# Mutating an antibody Fv against a PepSY domain protein

Target, a PepSY domain-containing protein from Rhodobacterales: MRKLTLAVLLAAAPLMAFAEGDMIAVDSELGTTEEAVQAKLVEMGYEVRKMDMEGGMIEAYAVKGDQMLEVYVSPETGMVTKVGED

Starting Fv: VH: QVQLVQSGAEVKKPGSSVKVSCKASGYTFTIYGIHWVRQAPGQGLEWIGWILPLVGFTEYNEKFKGKATITADESTNTAYMELSSLRSEDTAVYYCARDKTDVGLDYWGQGTLVTVSS VL: DIQMTQSPSTLSASVGDRVTITCRSSQSVYFSDDYNFLEWYQQKPGKAPKLLIYKASSLQSGVPARFSGSGSGTEFTLTISSLQPDDFATYYCFQDYKKPYTFGQGTKVEVK

The modelled site covers target helix residues Q38, V42 and E43, strands carrying E47 to D52, Y61, M68 and E70, and loop residues including G45, Y46, G65 and D86. Binder residues are marked VH or VL, unmarked residues are the target's, and numbering is sequential along each chain.

All structures and outcomes here are model predictions, not experimental results. Each step mutates the best design so far, called the reference.

## Step 1: VL F37M

Can flexible methionine replace an aromatic ring in CDR-L1? The starting design has no reliable pose, so its contacts are unknown. Predicted affinity is lower. The mutant cannot be placed either, and the start remains the reference.

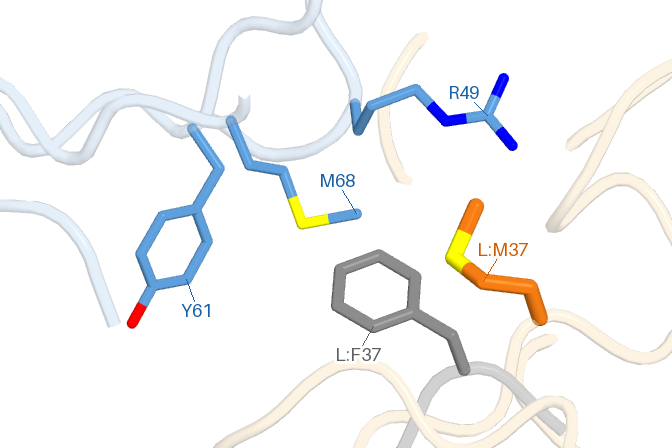
VL F37M near R49, Y61 and M68, with the old side chain gray, the new one orange and target residues blue. Each close-up shows one of several predicted models, with close polar atoms joined by dashes; a bond that most other predictions lack is treated as absent in the text.

## Step 2: VL S32T

What does an extra methyl group do at this CDR-L1 serine? The mutant is inferior by the score and is dropped. Its pose is uncertain, so no contact explains why.

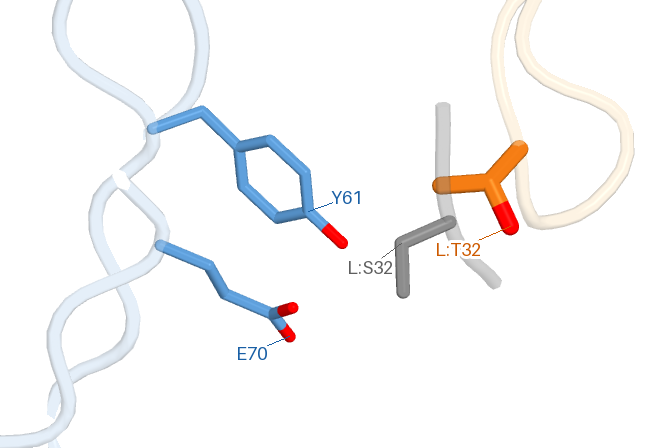
VL S32T with target Y61 and E70.

## Step 3: VH L52Y/VL D33Y

What if tyrosines replace a CDR-H2 leucine and a CDR-L1 aspartate? The pair gives lower predicted affinity and is set aside. The pose stays unresolved, and neither mutation can be blamed alone.

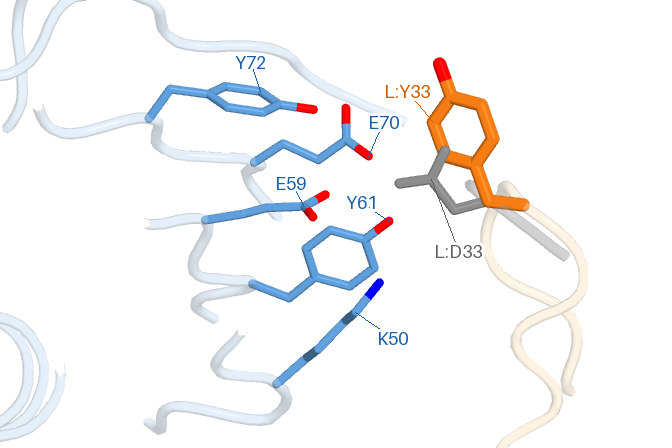
VL D33Y among target K50, E59, Y61, E70 and Y72.

## Step 4: VH V55F/VL Y101F

How does the Fv respond to more bulk in CDR-H2 and one less hydroxyl in CDR-L3? By the score, it is inferior to the start, which stays the reference. No dependable pose emerges to suggest a cause.

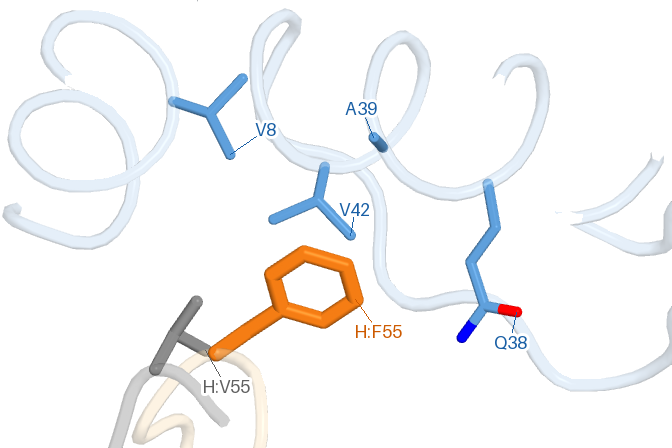
VH V55F near target V8, Q38, A39 and V42, with the old binder superimposed on the new pose.

## Step 5: VL F31W

Does a larger ring suit CDR-L1? Predicted affinity is lower with tryptophan, again without a trustworthy interface to interpret. Phenylalanine stays.

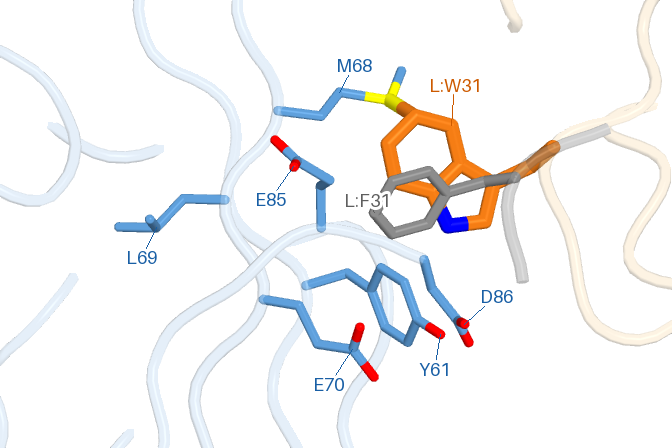
VL F31W with target Y61, M68, E70 and D86.

## Step 6: VH F57I

What happens when a CDR-H2 phenylalanine becomes a branched aliphatic residue? Predicted affinity is higher, making this the new reference. The Fv now adopts a well-defined pose, with VH I57 resting against G45. Glycine leaves its backbone exposed, and isoleucine may fit that surface more easily than a broad ring.

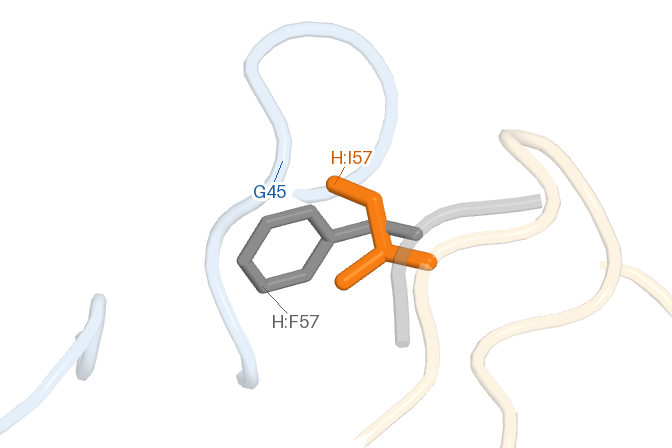
VH F57I beside target G45.

## Step 7: VL K99Y

Can tyrosine stand in for the CDR-L3 lysine that forms a salt bridge with E47? The mutant is far inferior by the score and is discarded. The pose becomes uncertain, suggesting that the charge pair helps position this reference.

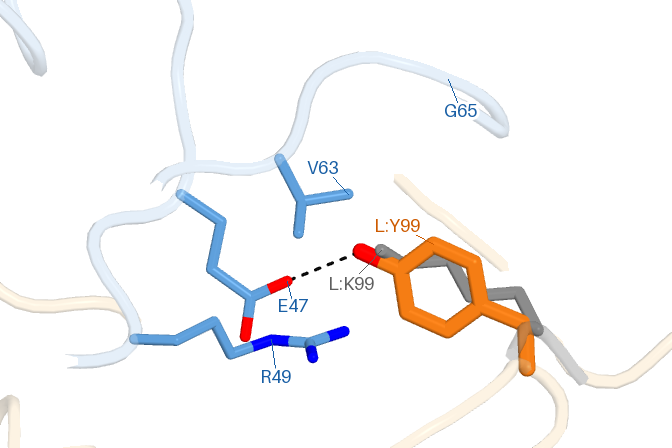
VL K99Y with target E47, R49, V63 and G65.

## Step 8: VH Y32R/T101M

What comes of putting arginine in CDR-H1 and methionine in CDR-H3? VH Y32 only grazes Q38, whereas VH T101 hydrogen-bonds to Q38 and the V48 backbone and lies against V48, R49 and K50.

Predicted affinity is much lower, so neither is kept. The Fv can no longer be placed reliably. Losing the threonine hydroxyl is a plausible cause, though the arginine may contribute.

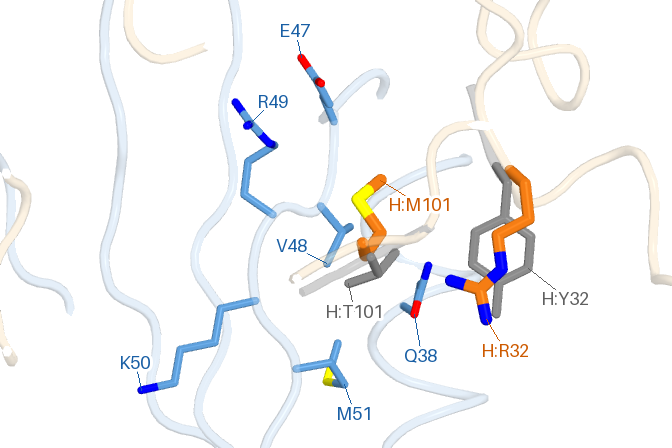
VH Y32R/T101M overlaid on the earlier pose, with target Q38 and E47 to M51.

## Step 9: VL K99D

What does reversing the charge do to the lysine paired with E47? The result is much lower predicted affinity, and lysine stays. Aspartate, like tyrosine, leaves the pose unresolved. Both remove the salt bridge, a likely shared cause, and aspartate may also repel E47.

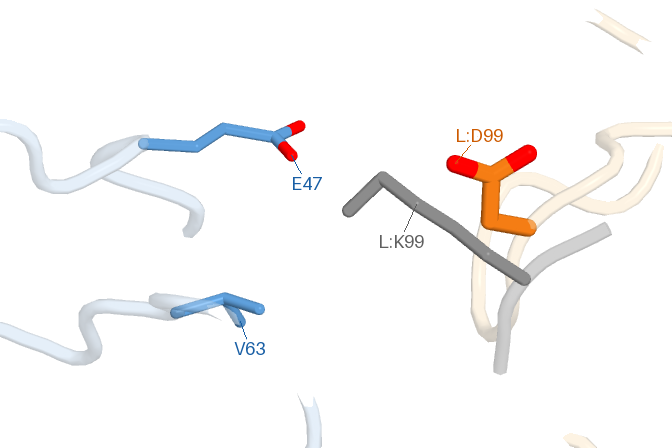
VL K99D with target E47 and V63.

## Step 10: VH I57F/VL F37E

How does restoring the CDR-H2 phenylalanine combine with a glutamate in CDR-L1? VH I57 touches G45, and VL F37 lies against R49 and M68.

By the score the combination is far inferior, and the reference holds. The defined pose disappears. Undoing step 6 could account for that, so the glutamate's own effect is unknown.

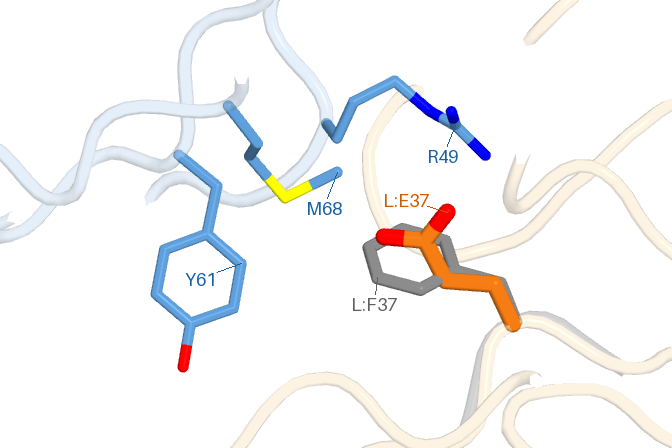
VL F37E overlaid on the earlier pose, with target R49, Y61 and M68.

## Step 11: VH D99L/D102E

What if two CDR-H3 aspartates become leucine and glutamate? VH D99 sits near the like-charged E47, while VH D102 touches K50 and shares a backbone-to-backbone hydrogen bond with R49.

Predicted affinity is much higher, and both mutations enter the reference. VH L99 nestles against E47 and R49. VH E102 keeps the aspartate's contacts but lies near the acidic D52. Elsewhere, VH H35 gains a hydrogen bond to E47, VH E59 gains one to the G65 backbone, and VH L52 meets G45. VL K99 loses its salt bridge, and VH I31 leaves V42.

Trading charge repulsion for nonpolar contact is a likely explanation, although neither mutation is tested alone.

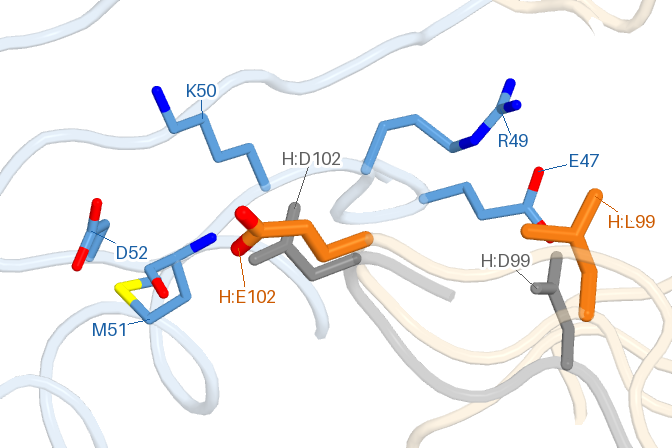
VH D99L/D102E with target E47, R49, K50, M51 and D52.

## Step 12: VL F37V

Can valine replace the ring lying against R49 and M68? It is inferior by the score and is not adopted. Valine hardly reaches either residue, so it is probably too short. VL Y35 shifts from K50 toward R49 and M68 but loses its hydrogen bond to the R49 backbone, and VL D96 loses its packing against R49.

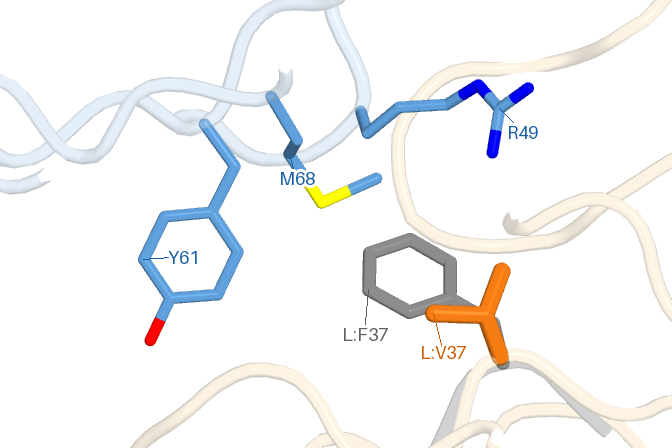
VL F37V with target R49, Y61 and M68.

## Step 13: VL F37T

How does threonine fare in place of the same ring? Predicted affinity is far lower than the reference's, so phenylalanine remains. Threonine only brushes R49 and M68, and VL Y35 loses its contact with K50. It seems to leave the same gap as valine, and its hydroxyl may suit the nonpolar M68 still less.

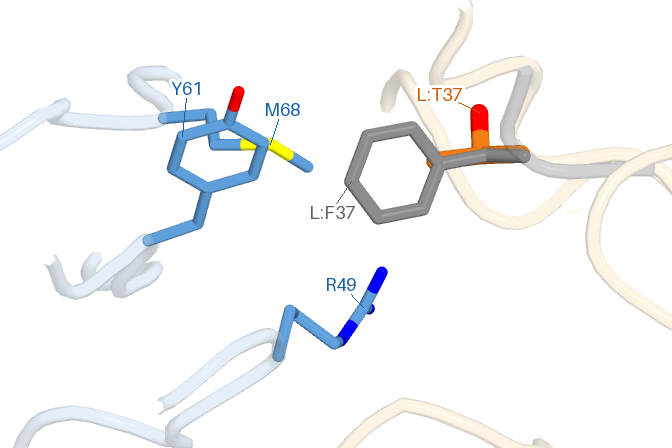
VL F37T with target R49, Y61 and M68.

## Step 14: VL D96Y

What does tyrosine do in place of this CDR-L3 aspartate? VL D96 engages R49 through a salt bridge, packing and a hydrogen bond from its own backbone.

The mutant proves far inferior by the score and is dropped. Tyrosine retains the packing and backbone bond, which points to the missing charge as the likely cause. VL K98 also loses a hydrogen bond to the D66 backbone, and new VH contacts apparently do not compensate.

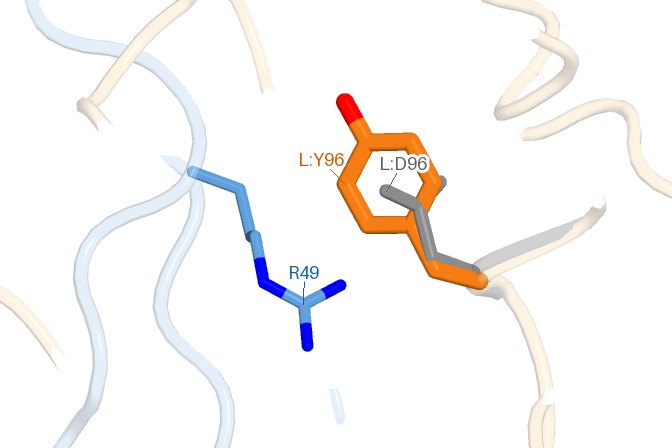
VL D96Y beside target R49.

## Step 15: VH L52N

Does a polar amide suit the CDR-H2 position where leucine touches V42 and G45? Asparagine is superior by the score and joins the reference. It hydrogen-bonds to the backbones of V42 and Y46, probably satisfying exposed polar groups that leucine could only cover.

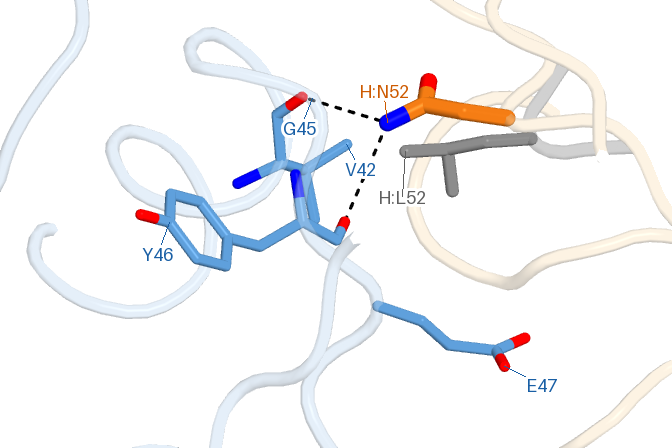
VH L52N with target V42, G45, Y46 and E47.

## Step 16: VH I31V

What follows from shortening the CDR-H1 isoleucine that rests on Q38? Predicted affinity is essentially unchanged, and the reference stands. Valine still reaches Q38, so the extra carbon appears to add little.

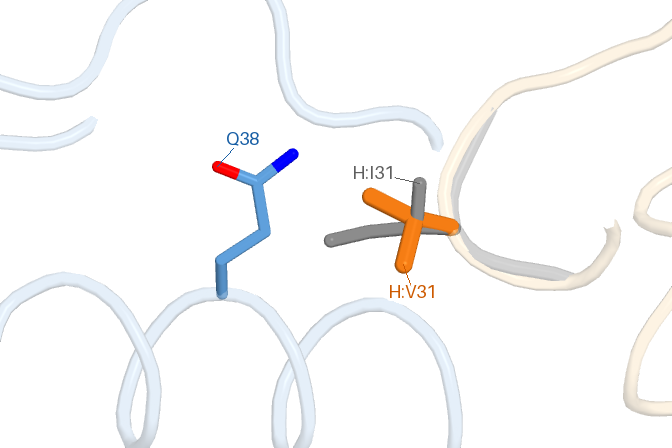
VH I31V beside target Q38.

## The design with VH L52N/F57I/D99L/D102E

Which design is best overall? It is the reference from step 15, whose predicted affinity is much higher than the start's.

Its sequence: VH: QVQLVQSGAEVKKPGSSVKVSCKASGYTFTIYGIHWVRQAPGQGLEWIGWINPLVGITEYNEKFKGKATITADESTNTAYMELSSLRSEDTAVYYCARLKTEVGLDYWGQGTLVTVSS VL: DIQMTQSPSTLSASVGDRVTITCRSSQSVYFSDDYNFLEWYQQKPGKAPKLLIYKASSLQSGVPARFSGSGSGTEFTLTISSLQPDDFATYYCFQDYKKPYTFGQGTKVEVK

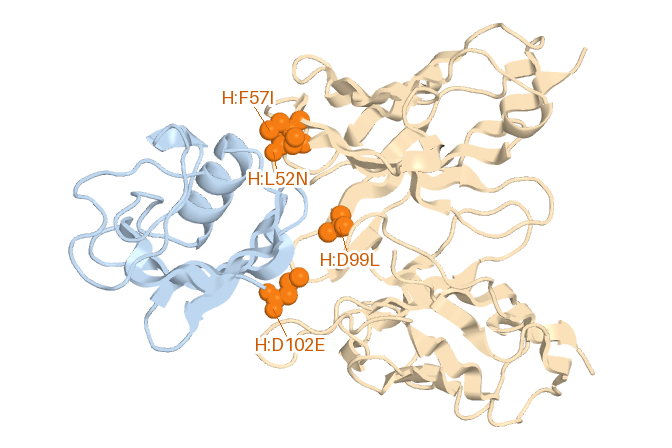
The whole final complex, with the target pale blue, the binder pale orange and side chains that differ from the start as orange spheres.

## What does this target want from a binder?

The predictions favor surrounding R49 with complementary chemistry: an acid at VL 96, an aromatic ring at VL 37 and a hydrogen bond from VL Y101. Along the same strand, they favor nonpolar VH L99 together with VH E102, while VH H35 hydrogen-bonds to E47 and the small, polar VH T101 links Q38 to the V48 backbone.

Around G45, they favor isoleucine at VH 57 and a backbone-binding amide at VH 52. On the other flank of the modelled interface, aromatic VL F31 and VL Y97 cover M68, VL S32 hydrogen-bonds to E70, and VL D33 and VL K98 pair with K50 and D86, respectively.

The predictions argue against small side chains at VL 37, phenylalanine at VH 57, replacing the acid at VL 96 with tyrosine and, probably, placing acids beside E47. Lysine is favored over tyrosine or aspartate at VL 99, though that comparison is made only while it pairs with E47.